# Interface mutations in a minibinder against an Asp23/Gls24 family protein

Target, an Asp23/Gls24 family envelope stress response protein from Streptomycetaceae: MHLVGVLLTAATGGSAGARPTVGAVLSALDSVTSARDGVEHLHVHITPRGVRLTFYLAGCDLTDAVGRAIAIAHRAVAGPTALARFAVADFNVLDRPAGPRRDTH

Starting minibinder, 76 residues: SEELYQELASRVEDQVKDFGLSEKIKKLVRRLITLEFSNNFPYVDENDEEEVERAISKIVRSIVKAARHILEATNN

The two are predicted to dock like this:
């Protein structure tokens, strides 16, 4: 299981007043994600500067996980989705030992 | 080692130079090169030149595959 963060920032300077909801972001990402991508879970954090996504990816090595996360994010911002006003700005790896055990993976 | 990092970076960049990647995507690819180098090369025996070449070749293929996925996901 790999945890990959992706940062989305506004693609233009004119969109500061219309932040998406968490639900709209989740729907946008779901519309461009397939079962073959191996996304077990997705967390969304809305900030004043943009959207932070955390992808939980299984069934792949770390480089594949990063590539998939970035590709999914690019599909979402390129398509007619709530994220179309954003651009992929950065990624980070969040892999660390889990604390308490979790029932979902 | 700096030499191995530069070889890895050069080989990745040579293989993606014709992809037409934007500067933003190029920065993401460079970050991925650094990530793979930091995670893998401390565990490679630098005295074994064939192990080093196999490790570099494997990482190059993985990063180029990831870059291709990213390229296909953009509106190219």
């Amino acid at each position: 299981m790999h945890l990959v963060g992706v940062l989305l920032t506004a693609a233009t300077g004119g969109s500061a007043g219309a932040r998406p909801t968490v639900g709209a972001v989740l729907s946008a990402l779901d519309s461009v994600t397939s079962a073959r991508d191996g996304v077990e879970h997705l967390h969304v954090h809305i900030t004043p500067r943009g959207v932070r996504l955390t992808f939980y990816l299984a069934g792949c090595d770390l480089t594949d996980a990063v590539g998939r996360a970035i590709a999914i994010a690019h599909r979402a911002v390129a398509g007619p989705t709530a994220l179309a006003r954003f651009a992929v700005a950065d990624f980070n790896v969040l892999d660390r030992p889990a604390g308490p055990r979790r029932d979902t993976h | 080692s700096e030499e191995l990092y530069q070889e890895l970076a050069s080989r990745v960049e040579d293989q993606v130079k014709d992809f037409g990647l934007s500067e933003k995507i190029k920065k993401l690819v460079r970050r991925l090169i650094t990530l793979e180098f930091s995670n893998n090369f401390p565990y490679v025996d630098e005295n074994d030149e064939e192990e080093v070449e196999r490790a570099i070749s494997k990482i190059v293929r993985s990063i180029v595959k990831a870059a291709r996925h990213i390229l296909e996901a953009t509106n190219n």

The site on the target comprised a helix, which presented L62, T63, V66, I70, A71 and H74, and a strand carrying D90, F91 and V93. In the starting design, binder helix 2 met the strand and the early part of the target helix, while binder helix 3 lay along the target helix.

All structures here were computed, so every effect on binding is a prediction and not a measurement. Each mutation was made in the binder and compared with the parent, meaning the best design up to that point.

## Helix 2 and helix 1

E36→H was predicted to impair binding and was not kept. In the parent, E36 on helix 2 formed a hydrogen bond with target T63. The histidine design could not be placed on the target with confidence, so its contacts were unknown. The shorter, stiffer side chain may have been unable to reach the threonine as glutamate had.

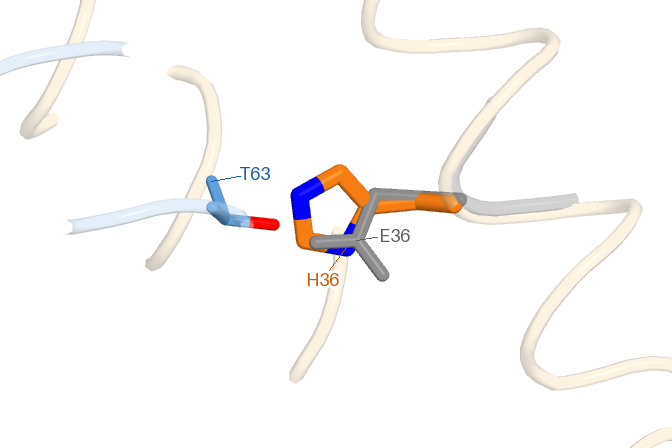
E36→H, overlaid on the parent's pose, near target T63, with the old side chain in gray, the new one in orange and target residues in blue. In every panel, a dashed line is a polar contact in that particular model; the text follows the consensus of the predictions, so the two can differ.

I25→Q, also on helix 2, was likewise predicted to impair binding. I25 had only grazed target H74, yet the glutamine design had no reliable bound arrangement. So small a contact did not readily explain the loss, although a polar amide may have disturbed nonpolar packing around this position.

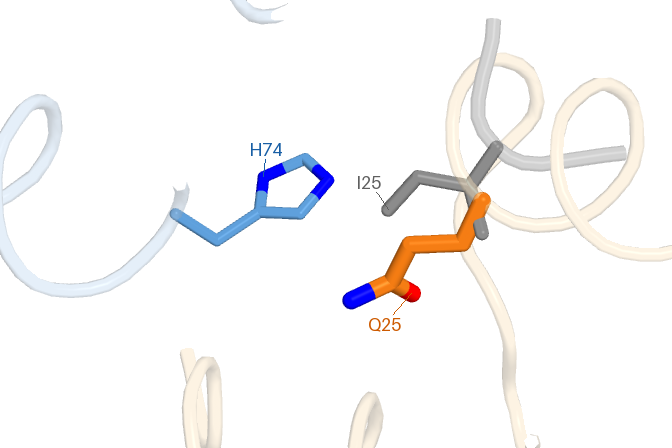
I25→Q beside target H74.

Predicted binding was essentially unchanged by S10→G on helix 1, and the parent was retained. Neither serine nor glycine made a consistent contact with the target. Glycine tends to destabilize helices, but any such cost was not apparent at this position away from the interface.

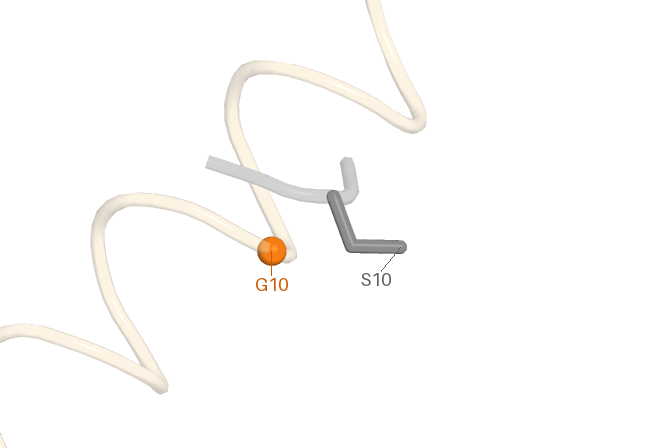
S10→G, with no target residue close enough to be drawn.

L28→F on helix 2 was predicted to improve binding greatly, and this design became the parent. Leucine had rested against D90 and F91 of the target strand. Phenylalanine kept those contacts and also reached target V88 on the strand and I70 on the helix. Its broad, flat ring probably covered a hydrophobic surface between the two elements that leucine had left partly open.

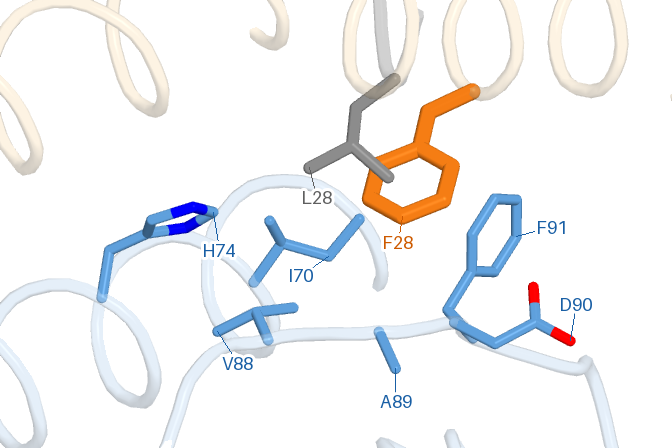
L28→F among target I70, V88, D90 and F91.

## Contacts with the target helix and strand

On helix 3, I70→D was predicted to impair binding severely. Binder I70 had packed against G67 and I70 of the target helix, and with aspartate the complex could no longer be modeled confidently. A carboxylate is costly to remove from water, and this nonpolar patch probably offered nothing in return.

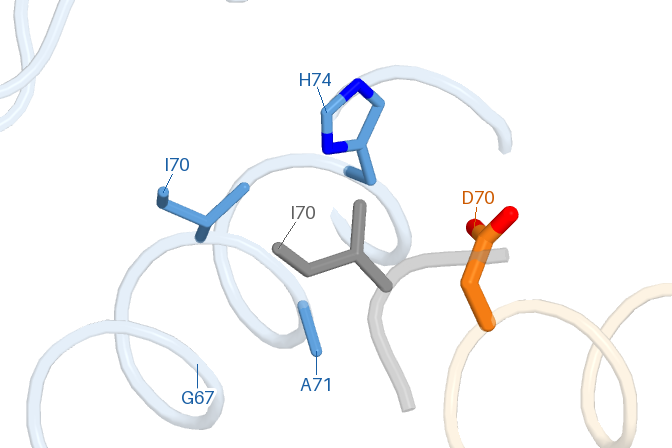
Binder I70→D, overlaid on the parent's pose, facing target G67, I70, A71 and H74.

R31→P on helix 2 was also predicted to impair binding by a wide margin. Arginine had formed a salt bridge with target D90, donated a hydrogen bond to the backbone of target F91 and packed against that residue. Proline kept only the packing, and binder K24 also lost its hydrogen bond to the backbone of target V88. Besides removing the polar contacts, proline may have distorted the helix, since it lacks a backbone NH.

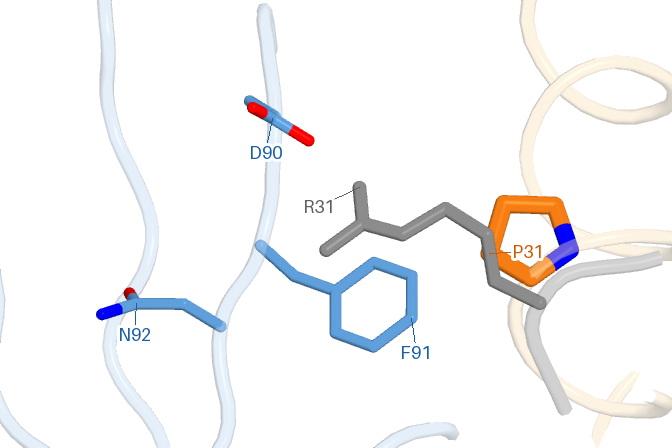
R31→P opposite target D90, F91 and N92.

The design carrying S62→Y on helix 3 was predicted to bind far more weakly than the parent. Serine had made only glancing contact with target D61 and T63, and no dependable placement was found for the tyrosine design. A large, rigid ring may not have fitted at the start of the target helix.

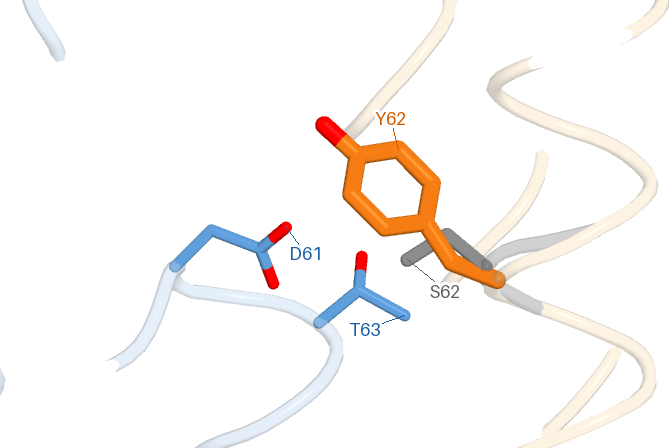
S62→Y, overlaid on the parent's pose, near target D61 and T63.

L35→F on helix 2 was predicted to impair binding strongly. Leucine had brushed target L62 and V93, whereas phenylalanine packed against V93 and no longer met L62. That modest shift did not account for the size of the loss. The substitution that had helped at binder position 28 thus did not transfer to a site two turns along the same helix.

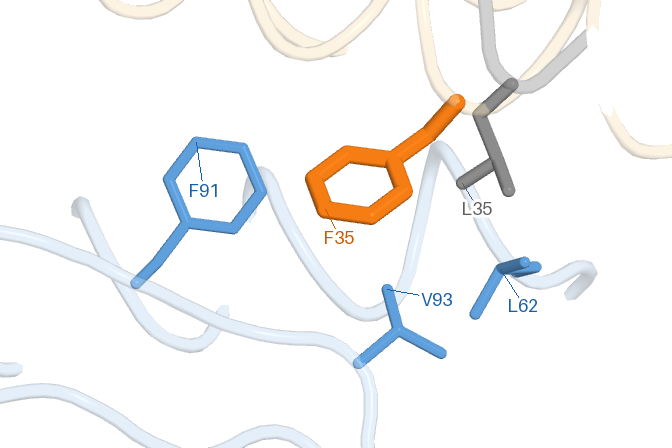
L35→F with target L62, F91 and V93.

A large loss of binding was also predicted for R31→F, which left the binder's position on the target uncertain. Phenylalanine could in principle pack against target F91, but it could supply neither arginine's salt bridge to D90 nor its hydrogen bond to the F91 backbone. Together with the proline result, this suggested that position 31 depended on those polar interactions.

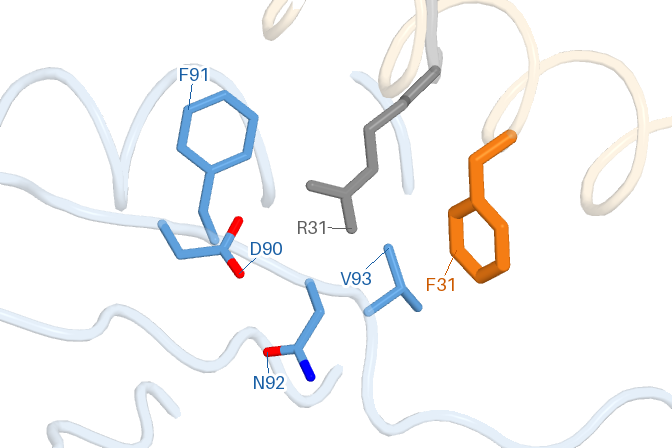
R31→F alongside target D90, F91, N92 and V93.

S62→A left predicted binding about the same and was not carried forward. Alanine packed against target T63, replacing serine's faint contacts with D61 and T63. The serine hydroxyl therefore appeared to contribute little that a methyl group could not match.

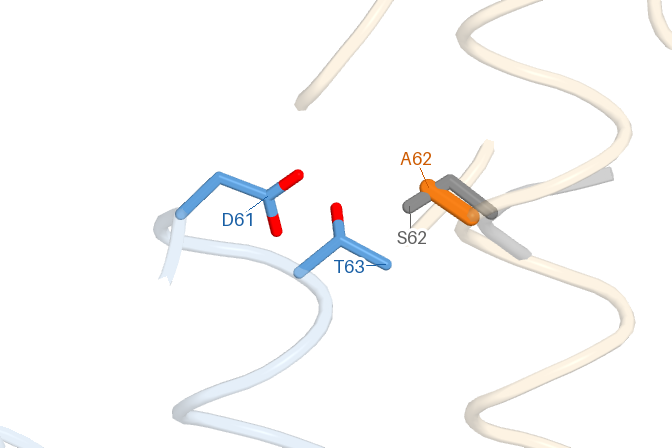
S62→A next to target D61 and T63.

F28→M was predicted to impair binding markedly. Methionine still reached I70 on the target helix but lost the contacts that phenylalanine had made with V88, D90 and F91 on the strand. With leucine meeting only the strand and methionine only the helix, the ring's advantage seemed to lie in spanning both.

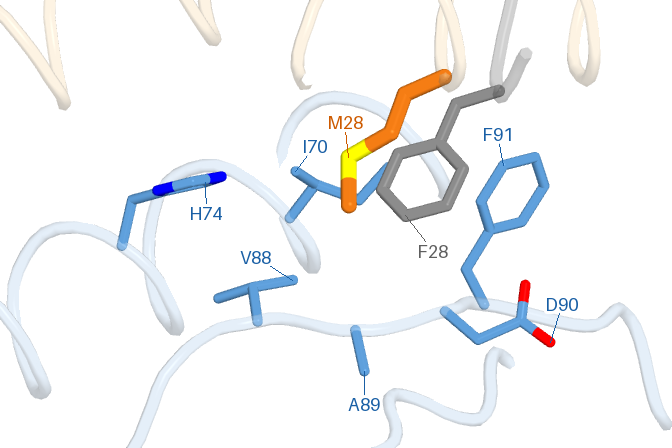
F28→M among target I70, V88, D90 and F91.

## The two ends of the target helix

S62→R was predicted to improve binding, and it joined F28 in the new parent. Where serine had scarcely reached target D61 and T63, arginine packed against both and formed a salt bridge with D61, in the loop just before the helix. Its positive charge probably suited this acidic part of the target, and its flexibility may have let it fit where tyrosine apparently could not.

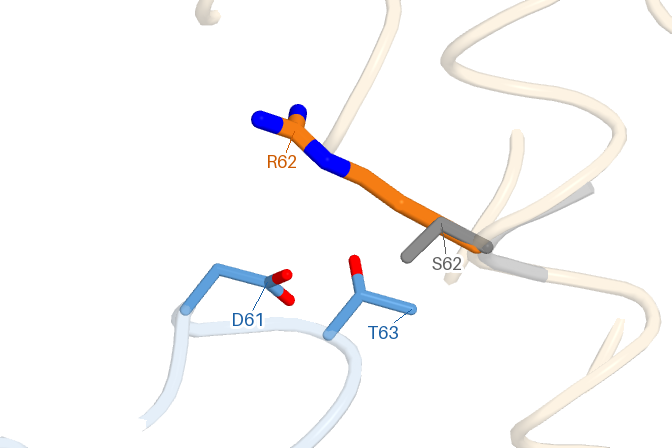
S62→R with target D61 and T63.

N39→M on helix 2 had no clear effect on predicted binding, so asparagine stayed. Methionine turned a marginal contact with target L62 into closer packing. A better hydrophobic match at this end of helix 2 apparently added little.

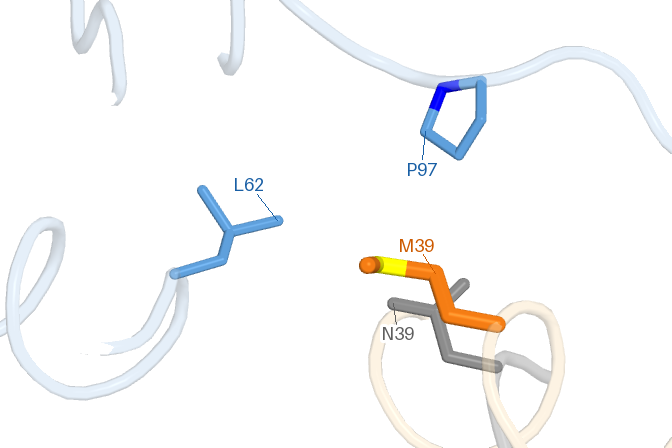
N39→M near target L62 and P97.

Toward the end of helix 3, A73→M was predicted to impair binding sharply. Alanine had packed against target A71. Methionine kept that contact and extended to target R75, while binder L35 gained packing against target V93. These additions did not explain the loss. One possibility was that a small side chain allowed the two helices to sit together in a way that a longer one strained.

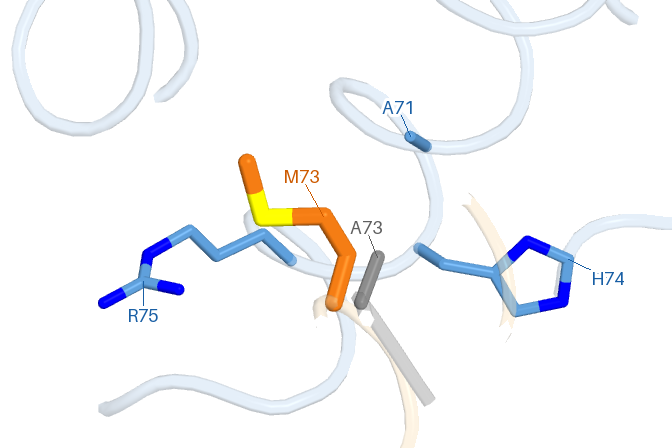
A73→M facing target A71, H74 and R75.

R62→T was predicted to impair binding substantially, and arginine was retained. Threonine still packed against target T63 but lost both the packing and the salt bridge with D61. Elsewhere, binder L35 gained contact with target V93, and binder E36 was no longer close to the like charge of target D61. Neither change compensated, which supported the inference that arginine's benefit came from reaching D61.

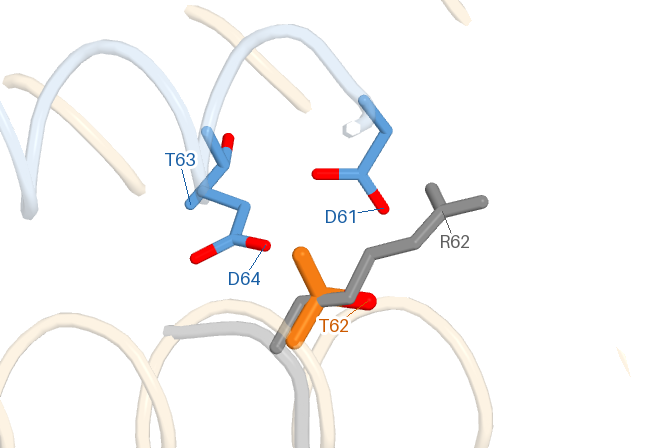
R62→T beside target D61, T63 and D64.

## The surface around target H74 and V88, and the interface rim

I25→Y on helix 2 was predicted to improve binding and was carried forward with F28 and R62. In the parent, isoleucine had no persistent target contact. Tyrosine packed against target I70, H74 and V88 and formed a hydrogen bond with H74. Other packing shifted as well: binder K24 gained target V88, binder K65 gained target D64 and binder A66 gained target T63, while binder I70 lost target G67. The ring probably extended the cover that F28 provided between helix and strand. Because glutamine had fared poorly here in an earlier parent, hydrogen-bonding ability alone seemed insufficient.

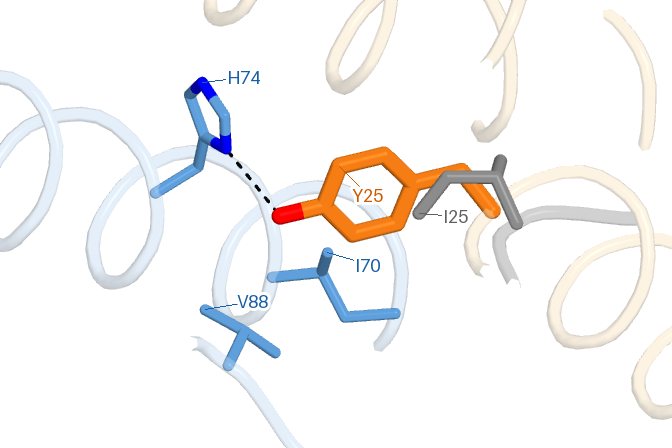
I25→Y with target I70, H74 and V88.

At the neighboring position, K24→I made little difference to predicted binding and was not adopted. Lysine had packed against target V88 and hydrogen-bonded to its backbone, whereas isoleucine only skimmed V88 and A89. This backbone hydrogen bond therefore appeared dispensable.

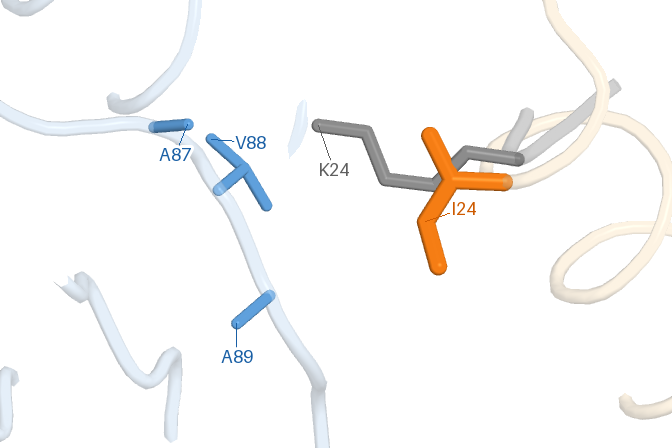
K24→I alongside target A87, V88 and A89.

The N39→W design was predicted to bind about as well as the parent, which stayed in place. Asparagine had lightly touched target L62, while tryptophan packed against L62, V93 and R96. Binder L32 and L35 also gained packing against target F91. As with methionine at this position, the added contact brought no evident benefit, and the contacts did not show why.

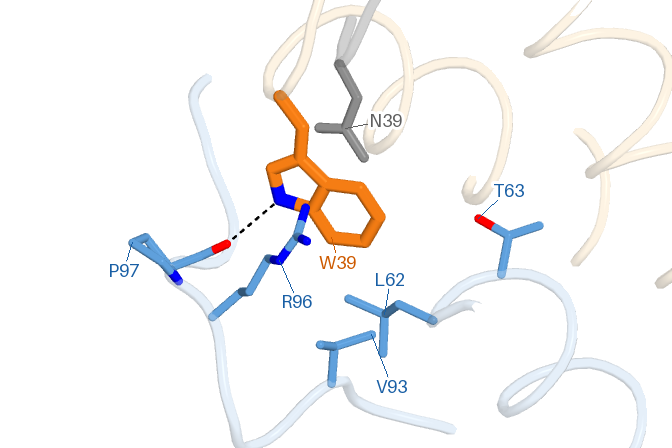
N39→W among target L62, T63, V93, R96 and P97.

T74→E on helix 3 was predicted to be neutral for binding, and threonine was kept. Both side chains packed against target H74, and glutamate gained no polar contact. Near the end of the binder helix, its charge could probably remain in water.

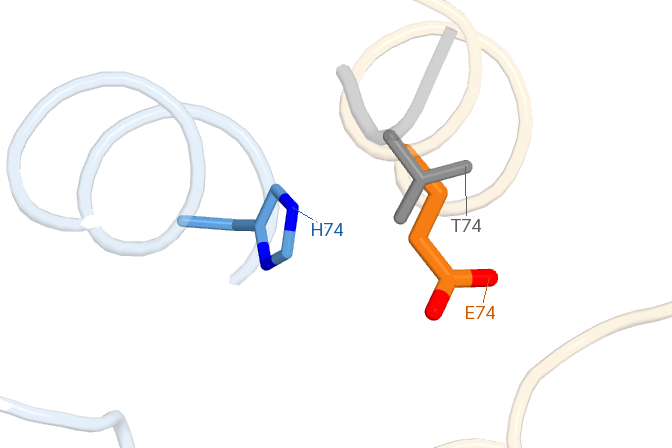
Binder T74→E next to target H74.

## The whole interface

The best design combined I25→Y, L28→F and S62→R. Its interface was modeled with confidence, and it was predicted to bind far better than the starting design.

Final sequence: SEELYQELASRVEDQVKDFGLSEKYKKFVRRLITLEFSNNFPYVDENDEEEVERAISKIVRRIVKAARHILEATNN

On binder helix 2, Y25 and F28 both packed against target I70 and V88, and R31 kept its interactions with target D90 and F91. On helix 3, K65 formed a salt bridge and H69 a hydrogen bond with target D64. Binder R62 still packed against target D61 and T63, but its earlier salt bridge was not seen in this model, so that pairing was less certain than the packing.

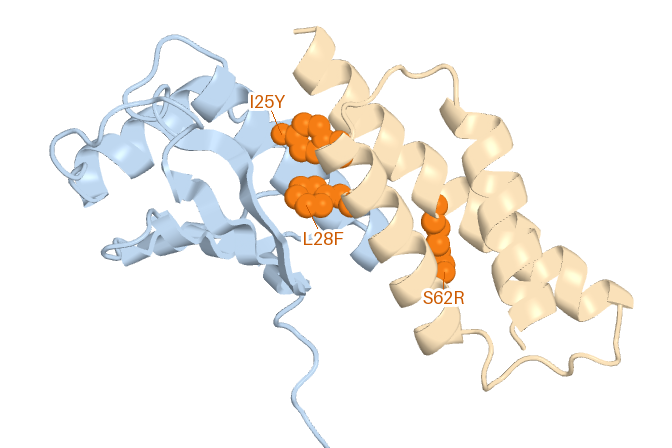
The final complex, with the target in pale blue, the binder in pale orange and the side chains that differ from the start as orange spheres.

## What the target favored in a binder

The predictions favored aromatic side chains across the hydrophobic surface between the target's helix and strand: phenylalanine at binder position 28, and tyrosine at 25, where it also hydrogen-bonded to target H74. They favored arginine at 31, facing target D90 and the F91 backbone, and at 62, within reach of target D61. Along the target helix they preferred nonpolar isoleucine at binder position 70, small alanine at 73 and hydrogen-bonding glutamate at 36, although each was compared with only one alternative.

The predictions disfavored proline or phenylalanine at binder position 31, negative charge at 70, glutamine at 25, histidine at 36, methionine at 28, and tyrosine or threonine at 62. The bulkier residues tried at 35 and 73 were also costly, while the substitutions at 10, 24, 39 and 74 mattered little. Extra contact alone was a poor guide: predicted binding improved where a side chain bridged the target's helix and strand or complemented a nearby charge.